Student: The target is a polymerase nucleotidyl transferase domain-containing protein, possibly just one domain of it, and the binder is a 69-residue minibinder.

Target sequence: MTKPRKTLERDIQRMVSRIVRRFRPERVILFGSHARGEGGPDSDVDLLVVMPVSGTKREKQLEVRRVLRGIRVPVDIIVTTPEDFEWRREVVGTIEYPAVKEGRLMYARA

Starting design: MVREIVALFHGLTPESYPRLRELVRELIREVGPREAARQLKREARREYPDEARHLAEAIDYLVAELAAQ

This is the structural model for those sequences.
Amino acid sequence: MTKPRKTLERDIQRMVSRIVRRFRPERVILFGSHARGEGGPDSDVDLLVVMPVSGTKREKQLEVRRVLRGIRVPVDIIVTTPEDFEWRREVVGTIEYPAVKEGRLMYARA
Amino acid sequence: MVREIVALFHGLTPESYPRLRELVRELIREVGPREAARQLKREARREYPDEARHLAEAIDYLVAELAAQ
């Protein structure tokens, strides 16, 4: 019998792998309830993707979601630029702040 | 005031951050921290439904910090 956490972790790693292959981001950070160990089966997986954006962040977030089709785990994607990430990670009241404070670094470019 | 605060959370820049903090403090003073967070999160769901969950987390963090001062 497969335990839900091991299956979930495998699916998260698959998501990160697809994102990295397609977009070559600077970082991917898992945050939110699953990073805090509080996630249940109905909780979304929250991924912060740090990479340059030439259009809108919303358009890029949709592109990232499209790459994840077929993985049957609810996911929320937040895209932030390296410039925004750098100051927002230090500032209470941004999404990047708790993502860095409580998140798990899933990928970082060397 | 609540709508302005939520818009500032949504489009936050280094230049607008002092204004955000000022307005959140003012809302906390008027209605208390629990009600301030509730009103802001309700407005975030109304105005930015696709981002509301993440905005709610940002709201909770800032309200908690300012209430502790």

How does this design sit on the target?

Tutor: All structures and binding changes here are computed predictions, not observations. The binder's helix 4 supplies much of the interface. Its Arg53 forms salt bridges with target Asp44, Asp46 and Asp76, while His54 nestles among target Phe31, Asp76, Ile78 and Ile95 and hydrogen-bonds to Asp46. Further along, Ala58, Tyr61, Leu62 and Glu65 lie along the target stretch from Val92 to Pro98. Earlier in the binder, Phe9 meets target Gly93, Leu12 and Pro14 rest on target Trp87, and Tyr17 covers target Val91 and Val92.

Student: Each trial is compared with the best design so far, the baseline. What do Gly11Asp, Tyr61Asn and Glu65Leu do together in the binder?

Tutor: The design ranks better and becomes the baseline. On helix 4, Tyr61 lies against target Tyr97 and Pro98 and hydrogen-bonds to Glu102, whereas asparagine only grazes target Val92 and Pro98. Leu65 keeps glutamate's contact with target Val92, plausibly a better nonpolar match. Loop position 11 has no steady partner either way. Elsewhere, binder His54 gains a hydrogen bond to target Asp76, and Tyr17 loses its packing against target Val92. No single change can take the credit.

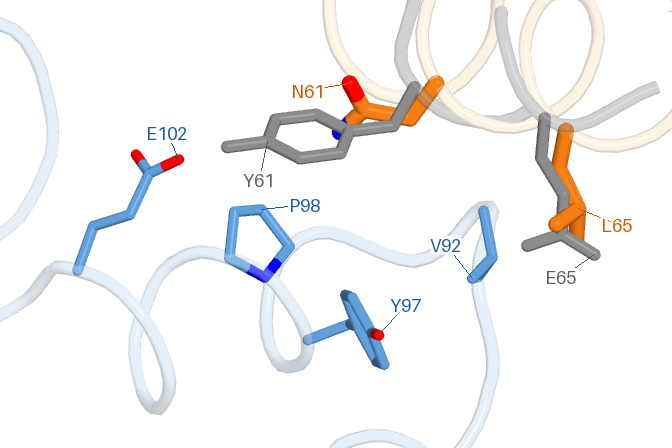
Tyr61Asn and Glu65Leu near target Val92, Tyr97, Pro98 and Glu102, with old side chains gray, new ones orange and target residues blue. These views use one predicted model apiece and draw its polar contacts as dashes; the description keeps to bonds found in a majority of the models.

Student: What about Tyr17Gln, in helix 2?

Tutor: Predicted binding is reduced, so tyrosine stays. Glutamine keeps the contact with target Val91 and adds one with Trp87, but lacks tyrosine's hydrogen bond to the target's Val92 backbone. A flexible polar group may be a poor trade here.

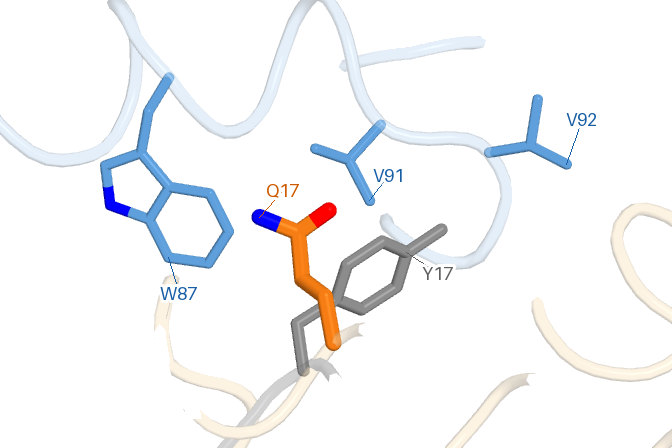
Tyr17Gln beside target Trp87, Val91 and Val92.

Student: And Phe9Asn, in helix 1?

Tutor: It ranks worse and is dropped. The phenylalanine ring lies against target Gly93, where the absence of a side chain leaves the backbone accessible. Asparagine hydrogen-bonds to that backbone instead, and binder Glu57 gains contact with target Pro98, but apparently these do not compensate.

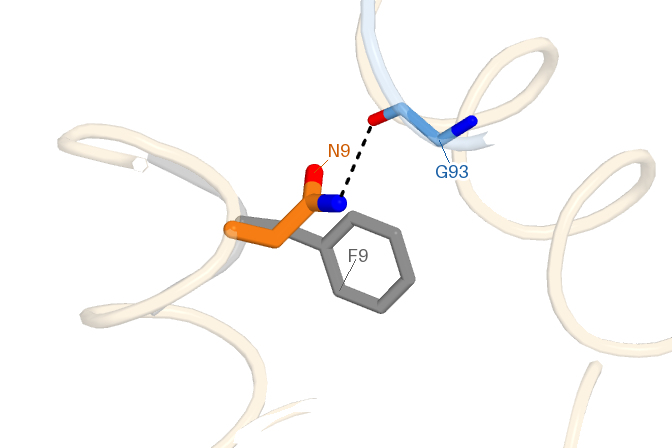
Phe9Asn beside target Gly93.

Student: How does Tyr17Val fare?

Tutor: Predicted binding is essentially unchanged, and the baseline stands. Valine keeps the nonpolar contact with target Val91 while giving up the hydrogen bond to Val92. That bond therefore seems dispensable here, and its loss alone cannot explain the glutamine result.

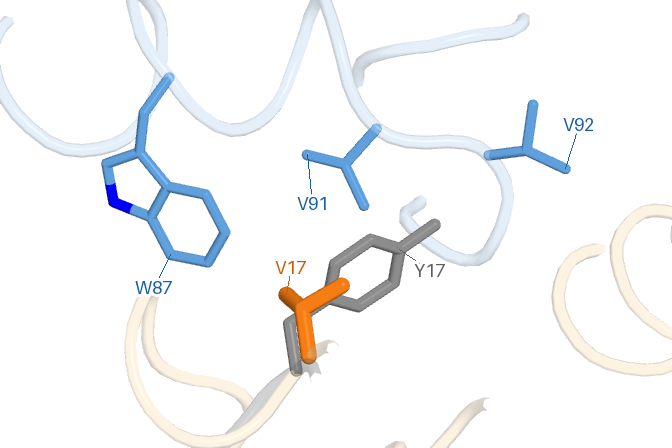
Tyr17Val with target Trp87, Val91 and Val92.

Student: What happens with Glu57Val, on helix 4?

Tutor: The modelled interaction gets stronger, and Val57 joins the baseline. Glutamate sits close to target Glu102, putting two negative charges together. Valine removes that pairing and settles against target Ile95. Less repulsion and more nonpolar contact could both contribute.

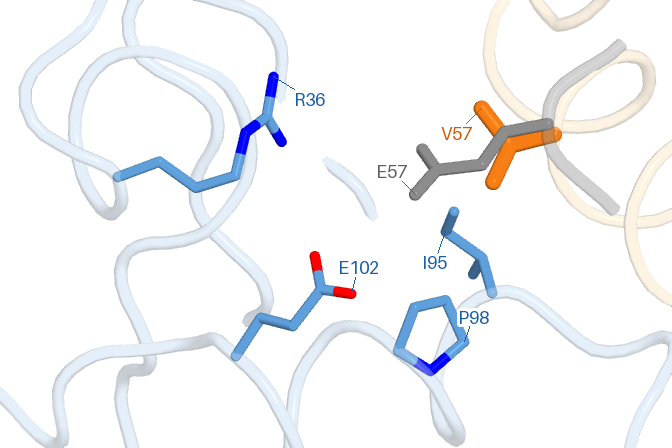
Glu57Val among target Arg36, Ile95, Pro98 and Glu102.

Student: What does Leu12Val do in the loop after helix 1?

Tutor: It ranks about the same, so leucine remains. Both side chains rest on target Trp87, and both residues hydrogen-bond through their backbone to target Arg88. Binder Tyr17 also picks up contact with that tryptophan. The shorter side chain seems sufficient.

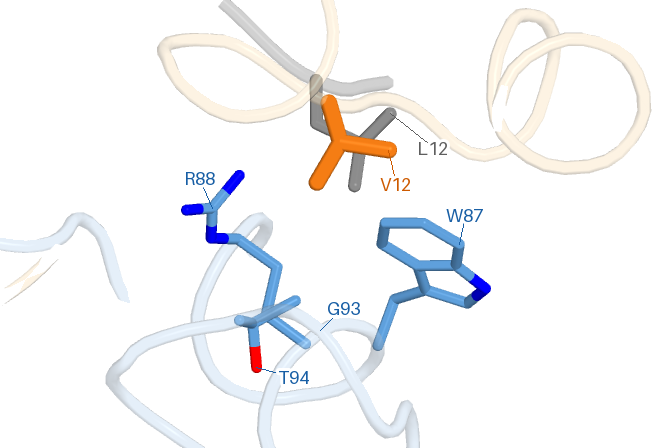
Leu12Val near target Trp87, Arg88, Gly93 and Thr94.

Student: What comes of Phe9Thr?

Tutor: A predicted loss, and Phe9 stays. The small threonine hardly reaches target Gly93, probably leaving bare some surface that the ring covers. Other contacts shift too: binder Val57 moves from target Ile95 to Pro98, while Tyr17 gains packing against target Trp87 and His54 against target Asp46.

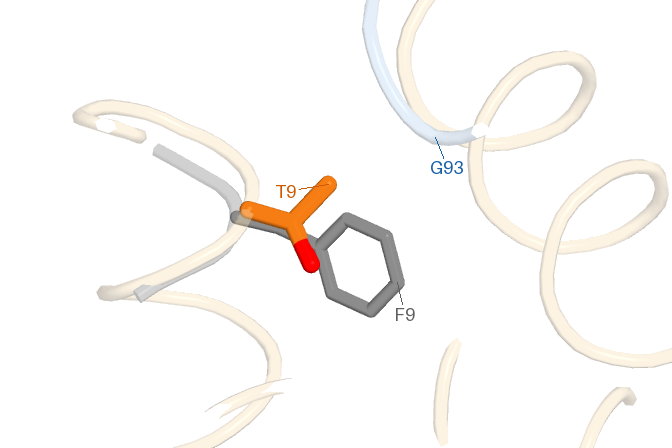
Phe9Thr next to target Gly93.

Student: How about Asn61Glu, on helix 4?

Tutor: There is no clear predicted gain or loss, so asparagine is retained. Glutamate makes fuller contact with target Pro98, which asparagine only skims, but binder His54 loses contact with target Phe31. The two effects may offset each other.

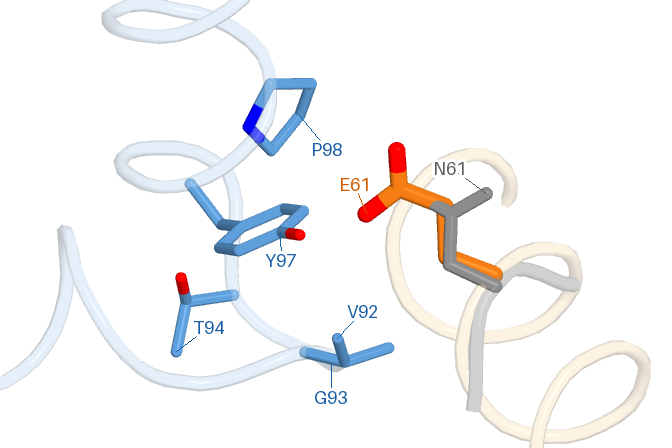
Asn61Glu with target Val92, Gly93, Thr94, Tyr97 and Pro98.

Student: And Tyr17Met?

Tutor: That change is predicted to weaken binding and is set aside. Methionine touches target Val91 without the hydrogen bond to Val92. Valine does the same at no evident cost, so these contacts do not explain the difference.

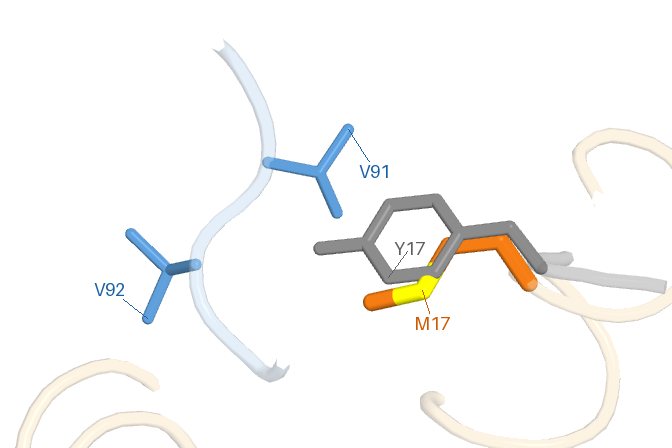
Tyr17Met beside target Val91 and Val92.

Student: What does the loop change Asp11Tyr do?

Tutor: The modelled interaction holds about steady, and Asp11 stays. Aspartate only brushes target Arg88, and tyrosine finds no lasting partner. A large ring presumably adds little unless it has a surface to lie on.

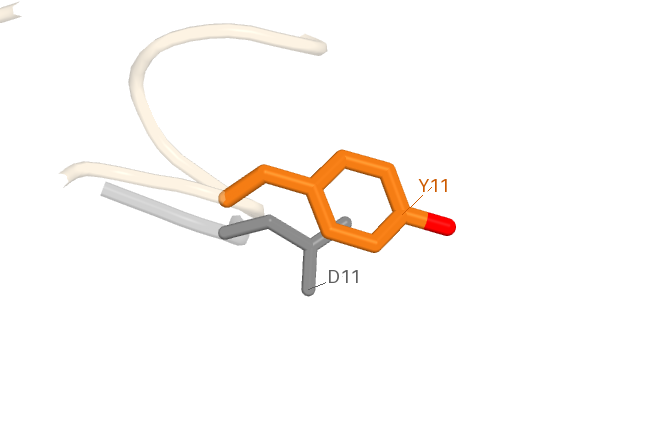
Asp11Tyr, with no target residue close enough to be drawn.

Student: How does Leu12Glu turn out?

Tutor: It ranks far worse and is discarded. Leucine lies against target Trp87 and bonds through its backbone to Arg88, but with glutamate the binder cannot be placed reliably, so its new contacts are unknown. One possible cause is the cost of pulling a charged group out of water and against the tryptophan ring.

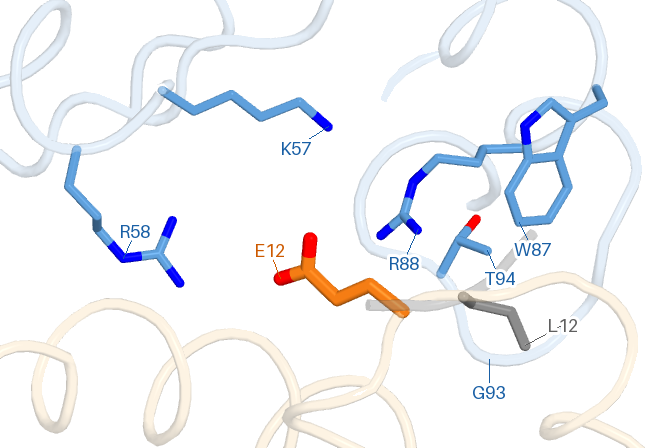
Leu12Glu with target Lys57, Arg58, Trp87, Arg88, Gly93 and Thr94.

Student: What about His10Ile in helix 1, combined with Asn61His and Leu62Arg in helix 4?

Tutor: Predicted binding is greatly reduced, and none is kept. Positions 10 and 61 touch the target only lightly, before and after. At 62, leucine's nonpolar contact with target Val92 gives way to a hydrogen bond from arginine to that residue's backbone. Meanwhile binder Tyr17 loses its own bond to that backbone, Phe9 comes off target Gly93, and His54 loses packing against target Asp76. New contacts, including a hydrogen bond from binder Glu51 to target Gln61, do not make up for this. Arginine may disturb the fit around the target loop, but the trial cannot single it out.

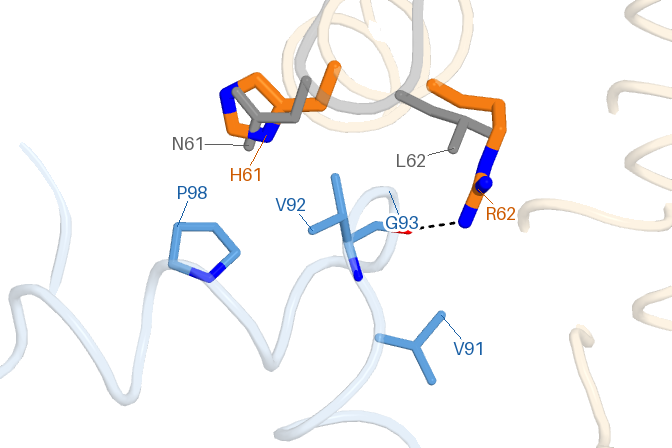
Leu62Arg and Asn61His near target Val91, Val92, Gly93 and Pro98.

Student: What is the effect of Asp50His, on helix 4?

Tutor: It ranks level with the baseline, which stays as it is. Aspartate forms a salt bridge with target Arg58, whereas histidine makes only a glancing contact. The bridge appears to be worth little, as often happens when water competes for both charges.

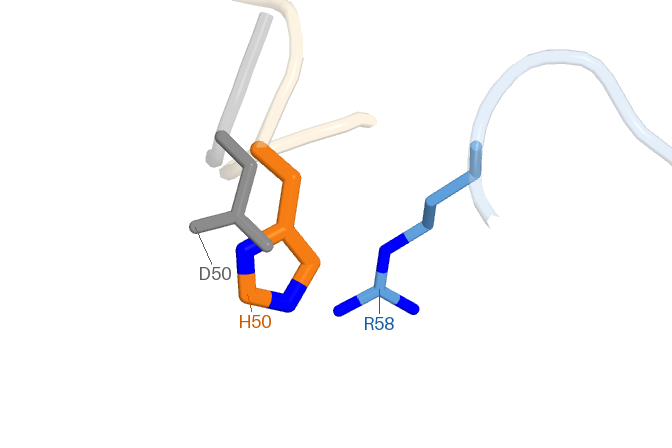
Asp50His beside target Arg58.

Student: And Leu12Ala?

Tutor: Predicted binding is about unchanged, so it is not adopted. Even alanine's methyl group reaches target Trp87, and the backbone bond to target Arg88 persists. Among other shifts, binder Tyr17 gains contact with target Trp87, and Val57 trades target Ile95 for Pro98. Leucine's bulk seems unnecessary.

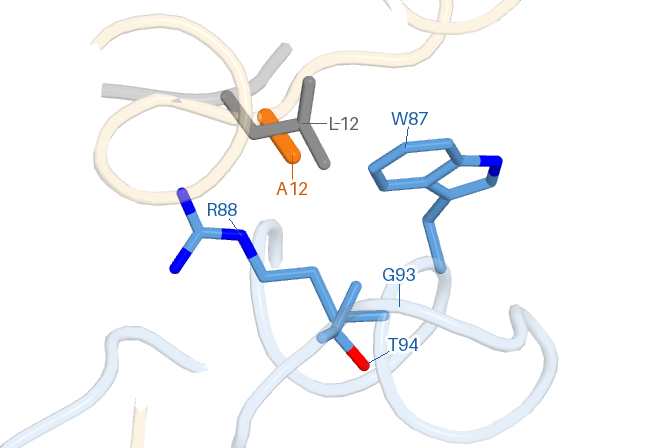
Leu12Ala near target Trp87, Arg88, Gly93 and Thr94.

Student: What happens with Leu12Pro?

Tutor: It brings a predicted gain and enters the baseline. Proline preserves the contact with target Trp87 and the backbone bond to Arg88, and also fits against target Arg88 and Thr94. Binder Asp11 now forms a salt bridge with that arginine, though it also nears the like charge of target Asp84. Binder Tyr17 gains contact with target Trp87, while Val57 loses target Ile95. Proline's ring restricts the backbone, so it may hold the loop in a shape that suits this surface.

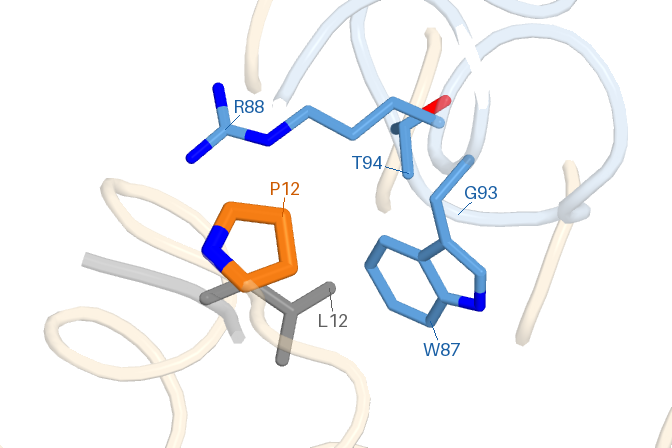
Leu12Pro near target Trp87, Arg88, Gly93 and Thr94.

Student: How does Thr13Met do, in the same loop?

Tutor: The ranking hardly moves, and threonine stays. Threonine skims target Trp87, and the longer methionine also reaches target Asp84 and Arg88, but all three contacts are faint. Binder Pro12 loses its packing against the tryptophan, so the added reach seems to bring no net benefit.

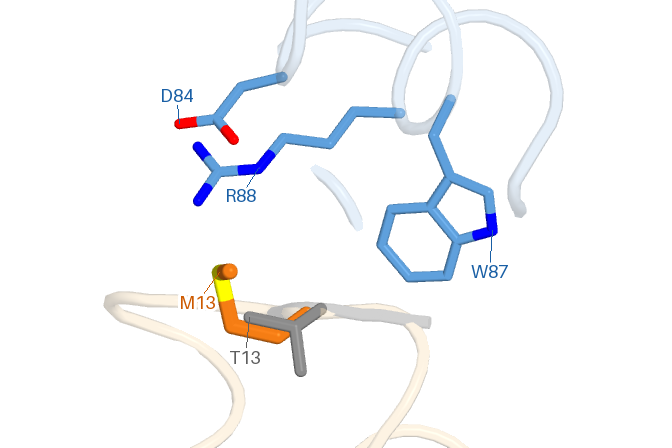
Thr13Met with target Asp84, Trp87 and Arg88.

Student: What about Phe9Gln?

Tutor: The modelled interaction is about as strong as before, and Phe9 is kept. Glutamine replaces the ring's contact with a hydrogen bond to the backbone of target Gly93, and binder Leu55 gains contact with target Ile95. Asparagine makes the same kind of bond yet ranks worse. Glutamine's extra length may allow an easier fit, although the baseline also differs between those trials.

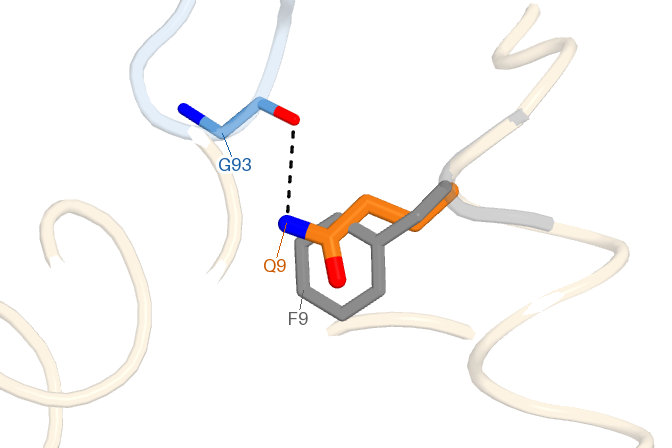
Phe9Gln beside target Gly93.

Student: And Tyr17Thr?

Tutor: That gives a large predicted loss, so tyrosine remains. Threonine scarcely reaches target Trp87 and Val91 and makes no hydrogen bond to Val92. Binder Pro12 also loses packing against target Thr94, and His54 against target Asp46. The similarly sized valine is tolerated on an earlier baseline, so threonine's polarity or the altered surroundings may matter more than size alone.

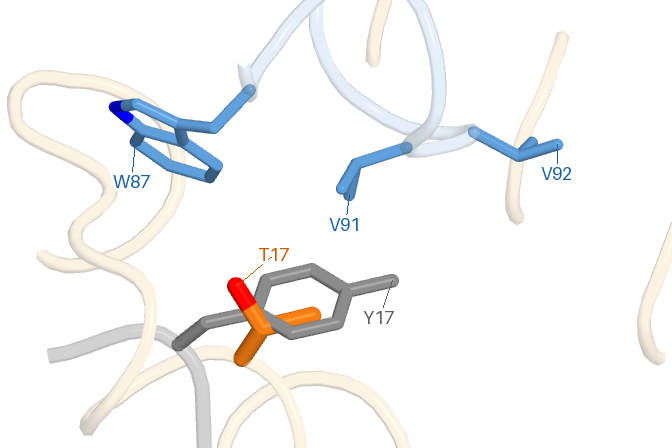
Tyr17Thr with target Trp87, Val91 and Val92.

Student: Which design is best overall?

Tutor: The one carrying Gly11Asp, Leu12Pro, Glu57Val, Tyr61Asn and Glu65Leu. It ranks far better than the start, and its interface is predicted with confidence.

Final design: MVREIVALFHDPTPESYPRLRELVRELIREVGPREAARQLKREARREYPDEARHLAVAIDNLVALLAAQ

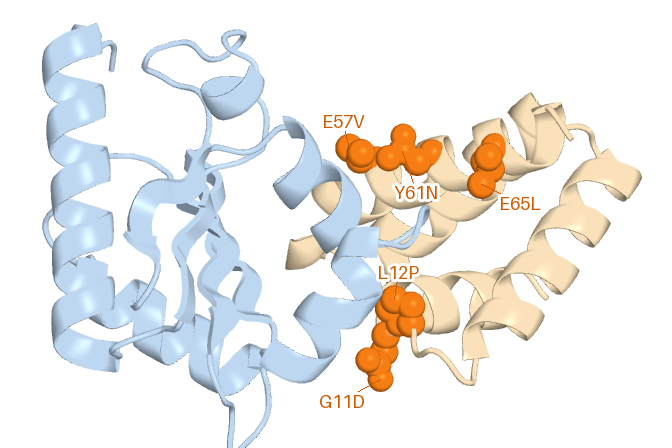
The whole final complex, with the target pale blue, the binder pale orange and side chains that differ from the start as orange spheres.

Student: So what does this target want from a binder?

Tutor: The predictions favor close, largely nonpolar coverage of target Trp87 and the loop from Val91 to Thr94. At binder position 12 they prefer proline and accept leucine, valine or alanine. At 17, tyrosine is matched only by valine among the replacements tried, and at 9, phenylalanine only by glutamine.

On helix 4, they favor valine over glutamate at 57, where the acid would sit near target Glu102. In the final model, binder Arg53 pairs with the target's three aspartates, His54 lies among target Phe31, Asp46, Ile78 and Ile95, and Ala58, Leu62 and Leu65 cover the target loop. Those five, like Pro14 on target Trp87, are never changed alone, so their value is inferred from contacts. Binder positions 11, 13, 50 and 61 each tolerate a substitution.

The predictions argue against glutamine, methionine and especially threonine at 17, and against the short polar asparagine or threonine at 9. They also weigh heavily against glutamate at 12 and the combination of His10Ile, Asn61His and Leu62Arg.